The target is an HPt domain-containing protein, or one domain of it: MTDKPHLDEEALAELQDVMEDEFEVLIQTYLADSRTRLDSLRQNLEAGDADAFAKTAHSFKGSCINIGAPCLGALCMEAEQAGKAGNLDEAEPIVEAIEVEFSEVTTRLKSFGEST

The starting binder is a nanobody, numbered sequentially along its chain: QVQLVETGGGSVQAGDSLTLSCAASERLSDNSILGWYRQVPGKEREPVAALLSSSRVANYADSVEGRFTISRDNAKNTMYLRMSSLKPEDTAVYYCAALVFLGPLSFESYWGQGTQVTVSS

The two are predicted to dock like this:
Amino acid sequence: MTDKPHLDEEALAELQDVMEDEFEVLIQTYLADSRTRLDSLRQNLEAGDADAFAKTAHSFKGSCINIGAPCLGALCMEAEQAGKAGNLDEAEPIVEAIEVEFSEVTTRLKSFGEST
Amino acid sequence: QVQLVETGGGSVQAGDSLTLSCAASERLSDNSILGWYRQVPGKEREPVAALLSSSRVANYADSVEGRFTISRDNAKNTMYLRMSSLKPEDTAVYYCAALVFLGPLSFESYWGQGTQVTVSS
């Protein structure tokens, strides 16, 4: 149903070739930061804090765009919209989808150089 | 164009602490990745620590985790590496670097000139 890839693998392969040792730092920093943002989304949802939820989702979306993770980026956009609308009941399934997609993105990023 | 200048290097004894500073010539965007790398002559440069400019979440090489702390002061456009429990194996030239995103999957990398840290047993 979705036509968005998990990663823009062609663009990432080009980055890997030119970034050398900086590529691994990029990946590890993204993964660590994203884990923290995902934990914050859960906390904001439990606290009922729609404004913080929307702000966290917005920044998470931005980092997904930078790293070339369009599917995860789109899910973060849905979460941002739900937070802005105050629809936190709608947000629970979105956060679950983000958790699943982030796990997929993590696996692909960690094994990236082996599959290309 | 961003310029990075490291200071704070020097010679210390094993077990001592030392703090390195990296001053940027201008404020870096919130999406910048700030990092420290080190190089022993004859070996490849290796990453030591990094963080996103807008974040407090840092990552570290296994060999320094628990001993080194990266931090920043955005008001001064300065990043720090606090090194404690120094070992002779930490002897290297230390470089700071900034990876600045220009757009999706597009970036520019800036490096300092390096500062020597020497740890004697």

The site is mostly helical. The target's L12, L15, V18, M19, V25 and L26 offer greasy surface beside the acidic D21 and E22. The site continues through T29, A32, D33 and T36, and takes in a second stretch from I65 to G68. All structures and effects here are computed, with each design judged at its predicted interface, and none is measured. Each candidate is compared with the reference, the best design so far, which is initially the starting nanobody.

## Candidate 1

Problem: What do L52R, S55D and V57P do together in CDR2? The binder's L52 rests on the target's T29 and D33, S55 grazes D33, and V57 lies against A32 and T36.

Solution: The candidate is predicted to bind much more weakly, with no reliable docked position. An aspartate near D33 may be repelled, and proline may distort the backbone, but the effects cannot be separated.

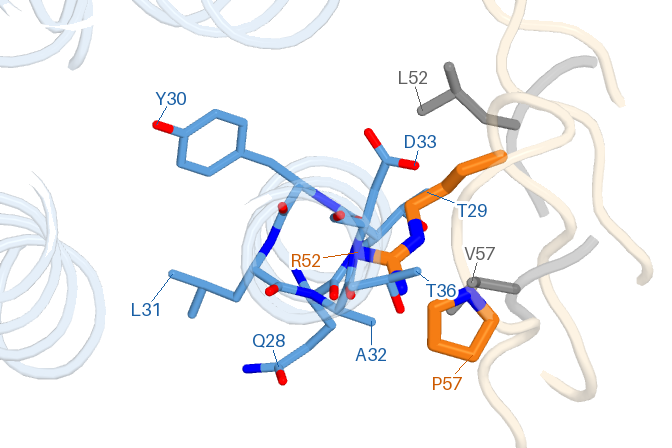
L52R and V57P are overlaid on the reference pose near target T29, A32, D33 and T36, with old side chains gray, new ones orange and target residues blue. These views use one predicted model apiece and draw its polar contacts as dashes; the text follows the consensus of the predictions, so the two can differ.

## Candidate 2

Problem: In CDR3, G103 only brushes the target's N66. What follows from G103N?

Solution: This edit is expected to hurt greatly, and the binder's placement becomes uncertain. Glycine allows backbone angles that other residues find costly, so the loop may depend on it for shape.

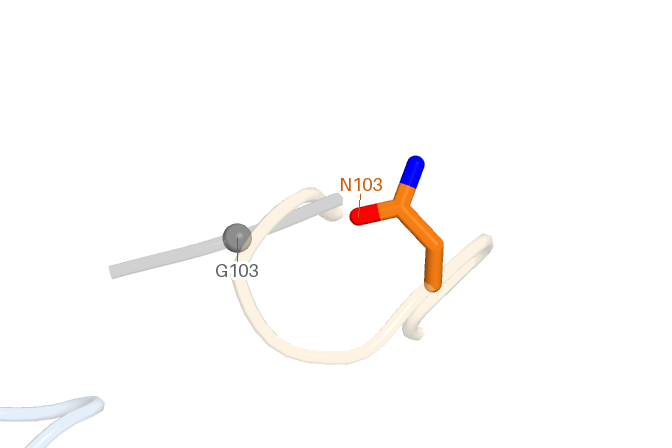
G103N is overlaid on the reference pose, with no target residue close enough to draw.

## Candidate 3

Problem: F107 in CDR3 sits on the target's L15 and M19. How does F107Y, which adds a hydroxyl, compare?

Solution: Predicted binding is about the same, so the reference stays. Y107 keeps both partners, presumably because the ring does the packing. Elsewhere, the binder's Y37 gains target E22 and its L52 loses target T29.

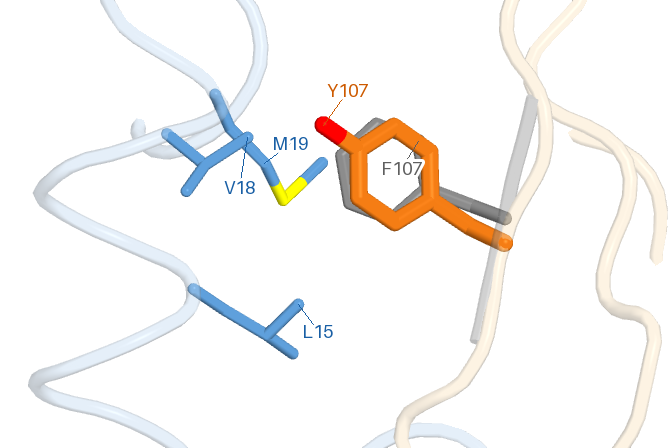
F107Y is shown with target L15, V18 and M19.

## Candidate 4

Problem: L99 in CDR3 touches the target's M19 and L26. What happens when L99I moves the side chain's branch point?

Solution: Expected affinity hardly changes, and the edit is not kept. I99 holds M19 and trades L26 for E22. An equally sized hydrophobic residue seems to fill the space about as well.

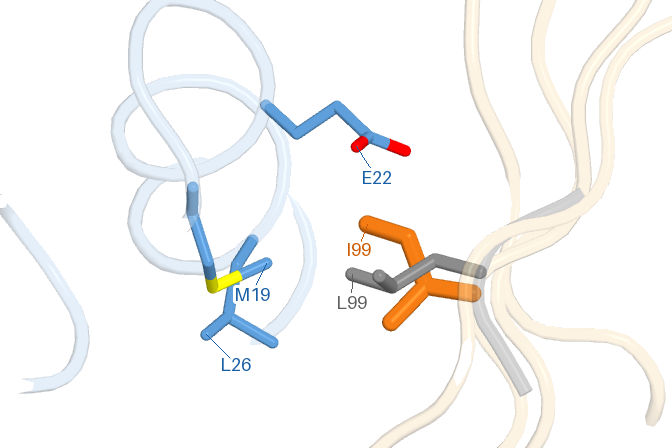
L99I is shown with target M19, E22 and L26.

## Candidate 5

Problem: How does the binder respond to L51D, P104L and S109R? L51 in CDR2 skims the target's T29, while in CDR3 P104 leans on I65 and S109 hydrogen-bonds to E22.

Solution: The trio is expected to reduce affinity sharply, and no dependable complex emerges. A buried charge, a loosened loop or a crowding arginine could each be responsible.

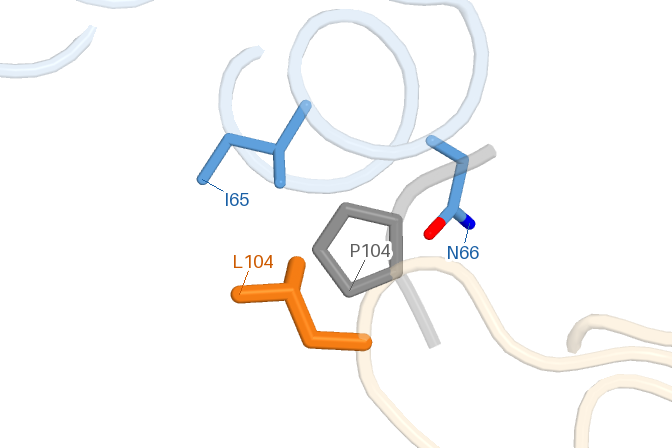
P104L is overlaid on the reference pose beside target I65 and N66.

## Candidate 6

Problem: What comes of L51I, G103Y and F107Y? The binder's L51 and G103 lightly touch the target's T29 and N66 respectively, and F107 covers L15 and M19.

Solution: This design is predicted to bind worse. I51 still skims T29, and Y103 finds no steady partner. Y107 adds V18 and a hydrogen bond to E22, and the binder's S54 bonds to target R37, but L99 slips from M19 and L26 toward E22. Since F107Y is neutral alone and G103N is damaging, losing the glycine is the likeliest cause.

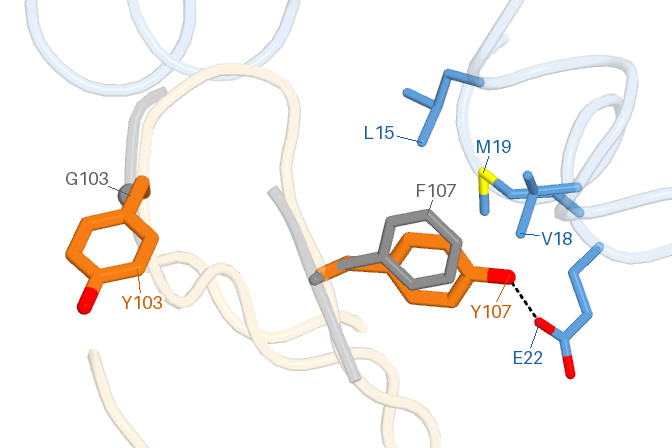
F107Y and G103Y are shown with target L15, V18, M19 and E22.

## Candidate 7

Problem: In CDR3, L99 meets the target's M19 and L26, F101 meets L26 and N66, and S109 bonds to E22. What is the effect of L99F, F101L and S109A?

Solution: Much weaker binding is predicted, without a trustworthy arrangement of the two proteins. Swapping large and small side chains may spoil the fit around L26, and alanine cannot supply serine's hydrogen bond. No edit is isolated.

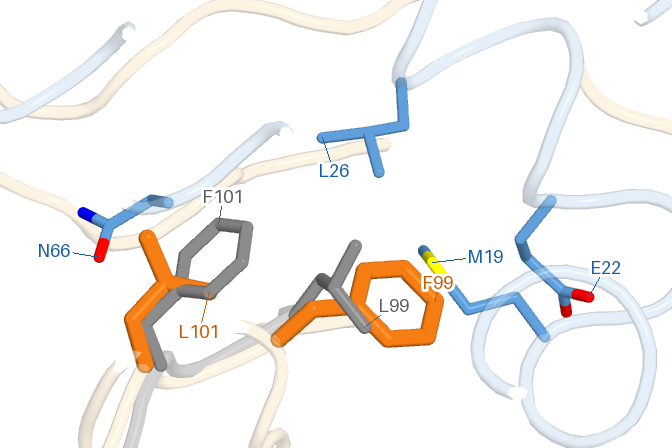
L99F and F101L are shown with target M19, E22, L26 and N66.

## Candidate 8

Problem: Where do A50V, L99Y and F107I lead? A50 in CDR2 just reaches the target's V25 and T29, L99 contacts M19 and L26, and F107 contacts L15 and M19.

Solution: They are expected to hurt badly, and the model cannot place the binder with confidence. As in candidate 7, a ring at 99 may be too bulky, though added size at 50 or the lost ring at 107 could matter as much.

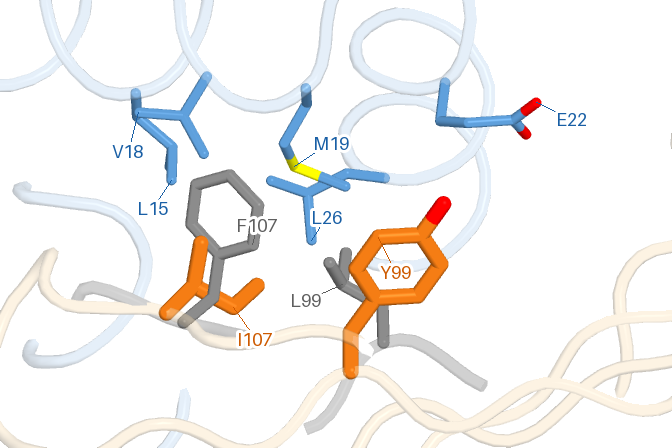
L99Y and F107I are shown with target L15, V18, M19, E22 and L26.

## Candidate 9

Problem: L105 in CDR3 nestles among the target's D8, L12, L15, I67 and G68 and makes a backbone-to-backbone hydrogen bond with N66. L52 touches T29 and D33, and F107 touches L15 and M19. What do L52F, L105K and F107W do?

Solution: The set is expected to reduce affinity. F52 adds Y30, but K105 touches only A11 and loses the backbone bond, while W107 leaves M19 for E14 and V18. The salt bridge from binder R45 to target D21 also disappears. Lysine plausibly suits the largely nonpolar niche poorly, though the other edits may share the cost.

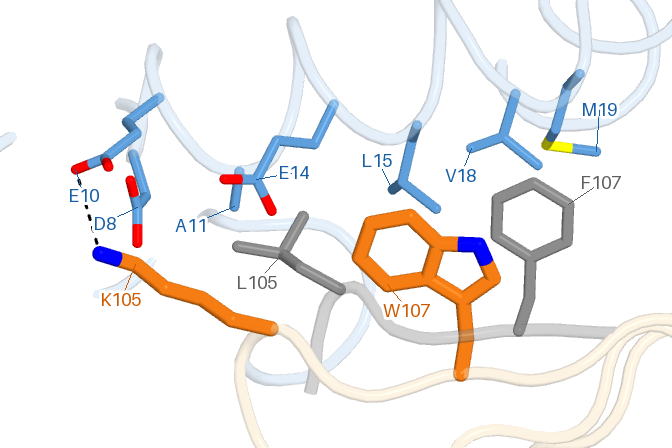
L105K and F107W are shown with target D8, A11, E14, L15, V18 and M19.

## Candidate 10

Problem: S55 in CDR2 makes only glancing contact with the target's D33. What does the longer side chain of S55N bring?

Solution: The candidate is predicted to bind more weakly. N55 does hydrogen-bond to D33, while the binder's L99 loses target L26 and its L105 loses target L15. An exposed hydrogen bond may earn little because it replaces bonds to water, but the contacts do not clearly explain the drop.

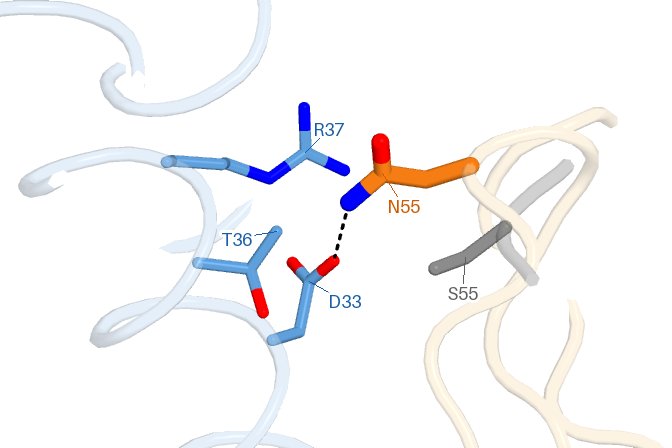
S55N is shown with target D33, T36 and R37.

## Candidate 11

Problem: How do I33V, S54I and L105Y fare? I33 in CDR1 presses on the target's L26 and T29, S54 in CDR2 has no steady partner, and L105 fills the niche by L12 and I67.

Solution: Far worse binding is predicted, and the docking is unresolved. Tyrosine may overfill the niche and valine may leave a gap, but neither is tested alone.

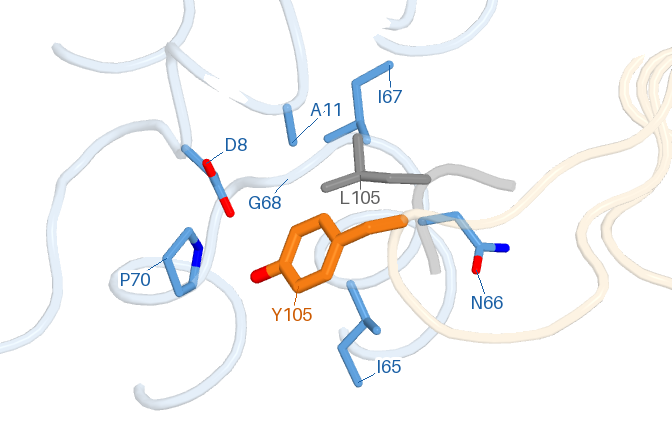
L105Y is shown with target D8, A11 and I65 through G68.

## Candidate 12

Problem: The binder's I33 lies on the target's L26 and T29. What does its isomer do in I33L?

Solution: The swap is expected to hurt. L33 keeps both contacts and adds V25, and binder S54 bonds to target R37. However, the binder's Y37 and R45 both lose target D21, and L99 loses L26. Leucine's different shape may shift the binder enough to break the salt bridge.

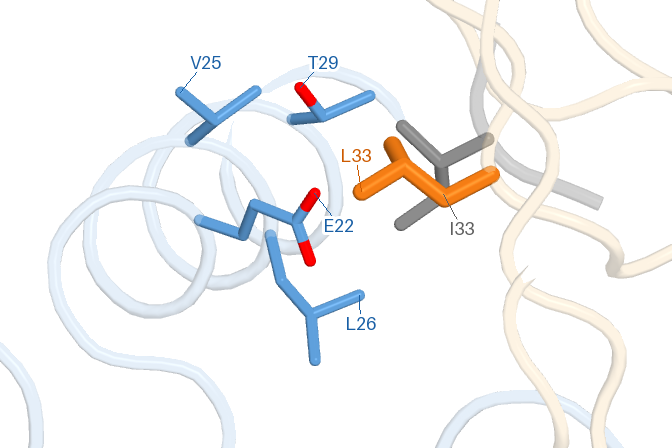
I33L is shown with target E22, V25, L26 and T29.

## Candidate 13

Problem: N31 in CDR1 barely reaches the target's N66. What changes with N31D?

Solution: This candidate is predicted to bind more tightly and becomes the reference. D31 hydrogen-bonds to N66, and binder Y37 adds target E22. A carboxylate is a strong acceptor for asparagine's amide, which probably turns a passing contact into a useful one.

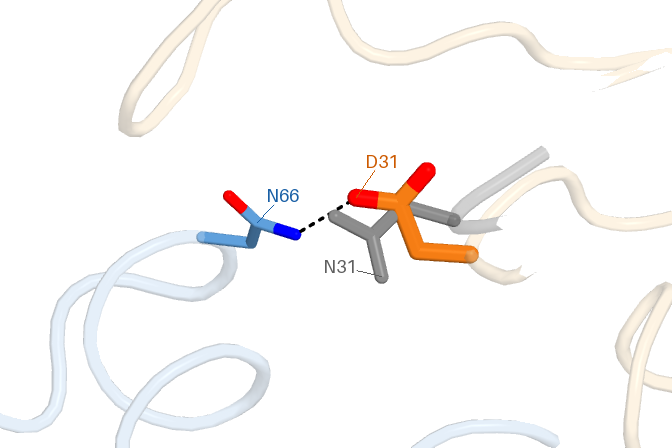
N31D is shown with target N66.

## Candidate 14

Problem: V57 in CDR2 rests against the target's A32 and T36. What is the result of trimming it with V57A?

Solution: Predicted affinity is essentially level, and the reference keeps only N31D. A57 merely brushes T36, which suggests that valine's packing here contributes little.

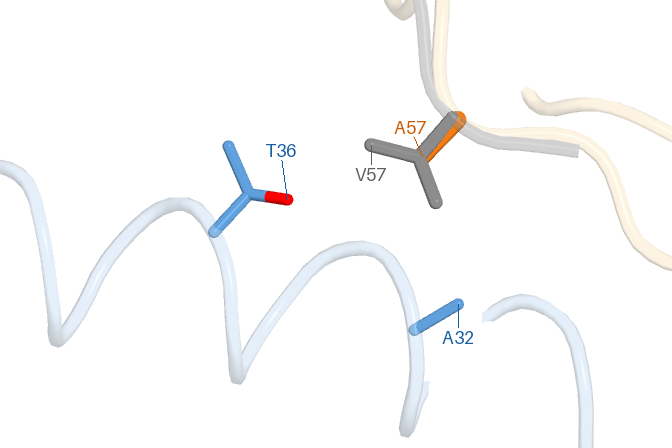
V57A is shown with target A32 and T36.

## Candidate 15

Problem: What do V57A, L99I and F107Y do in combination? The old residues contact the target at A32 and T36, at M19 and L26, and at L15 and M19, respectively.

Solution: Together they are expected to enhance affinity, and all three join N31D in the reference. A57 touches A32, I99 touches M19 and E22, and Y107 spreads over L15, V18 and M19. The binder's S55 now hydrogen-bonds to target D33. Each edit is neutral alone, although L99I and F107Y were tried without D31, so the gain may come from small adjustments that fit together.

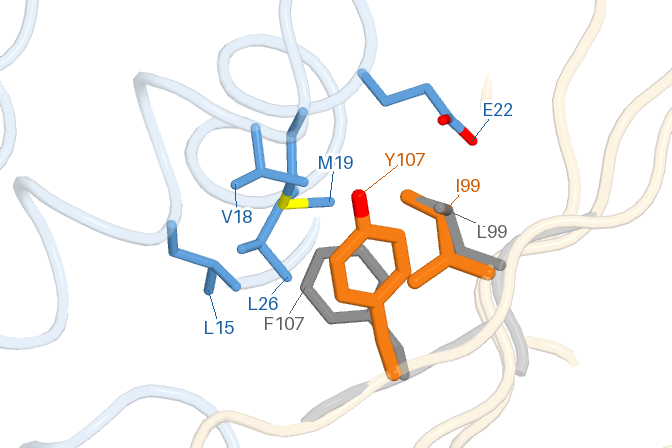
F107Y and L99I are shown with target L15, V18, M19, E22 and L26.

## Candidate 16

Problem: The binder's A50 grazes the target's V25 and T29, F101 lies on L26 and N66, and P104 lies on I65. What follows from A50S, F101S and P104F?

Solution: The design is predicted to bind far more weakly. S50 remains marginal, S101 bonds to N66 but leaves L26, and F104 only skims D8, I65 and N66. Binder Y107 reaches L26 and the N66 backbone, while binder N59 loses its bond to T29. The new contacts apparently cannot replace the ring's packing and proline's rigidity, though the edits are not separated.

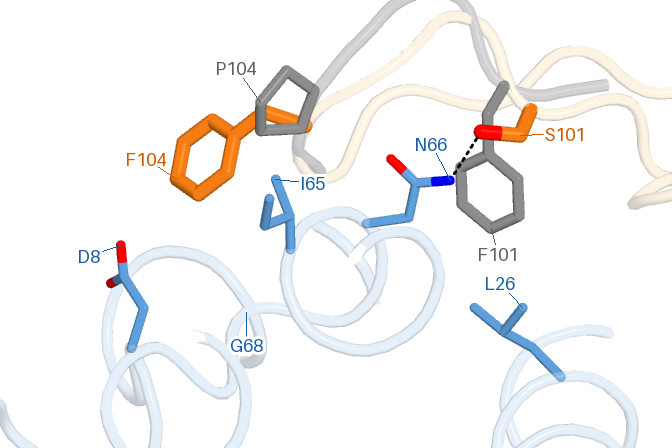
P104F and F101S are shown with target D8, L26, I65, N66 and G68.

## Candidate 17

Problem: L52 in CDR2 contacts the target's T29 and D33. What does L52F do by itself?

Solution: It is expected to reduce affinity and is not kept. F52 retains both partners and adds Y30, so lost contacts do not explain the result. The ring may simply fit this partly polar surface less comfortably.

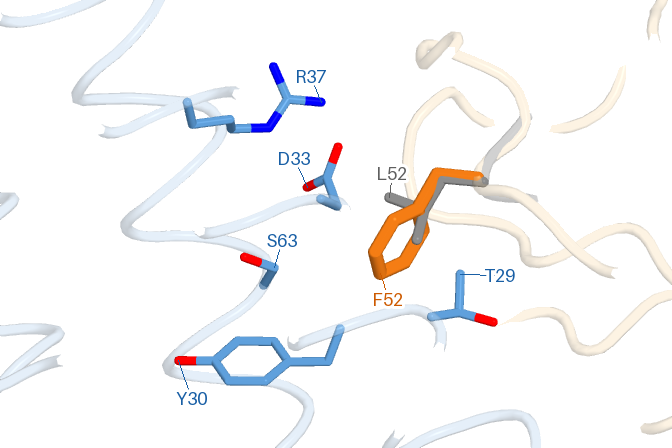
L52F is shown with target T29, Y30, D33, R37 and S63.

## What the target asks of a binder

The best design is candidate 15, which carries N31D, V57A, L99I and F107Y. It has a confidently modelled interface and is predicted to bind much more tightly than the start: QVQLVETGGGSVQAGDSLTLSCAASERLSDDSILGWYRQVPGKEREPVAALLSSSRAANYADSVEGRFTISRDNAKNTMYLRMSSLKPEDTAVYYCAAIVFLGPLSYESYWGQGTQVTVSS

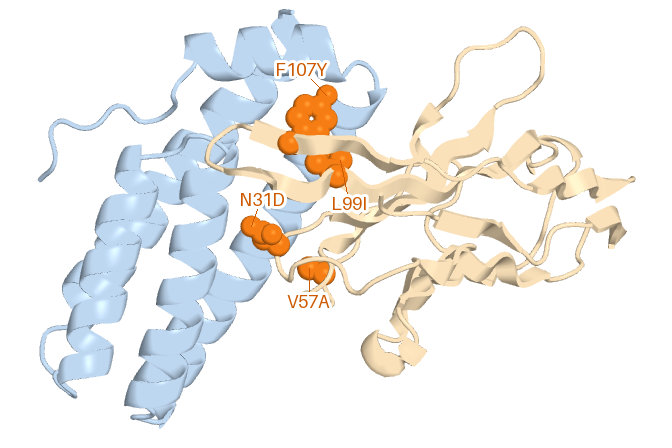
The final complex shows the target in pale blue, the binder in pale orange and the side chains changed from the start as orange spheres.

The predictions favor closely fitted hydrophobic residues in CDR3: isoleucine or leucine at 99 against the target's M19, phenylalanine at 101 on L26, leucine at 105 by L12 and I67, and tyrosine or phenylalanine at 107 over L15 and M19. They also favor keeping G103 and P104, probably for loop shape. The evidence for 101, 104 and 105 comes from contacts and combined edits, so it is less direct.

Outside CDR3, the modelled interface prefers isoleucine at 33 and leucine at 52 around the target's T29, while a small residue suffices at 57. Its polar anchors pair the binder's D31 with target N66, R45 with D21, S55 with D33, N59 with T29 and S109 with E22.

The predictions disfavor replacing G103, enlarging 52 to phenylalanine, and even the modest edits I33L and S55N. Rings at 99 and lysine or tyrosine at 105 appear only in designs predicted to bind worse. An added contact is no assurance of tighter predicted binding, and the favored changes are small ones that leave the existing fit largely intact.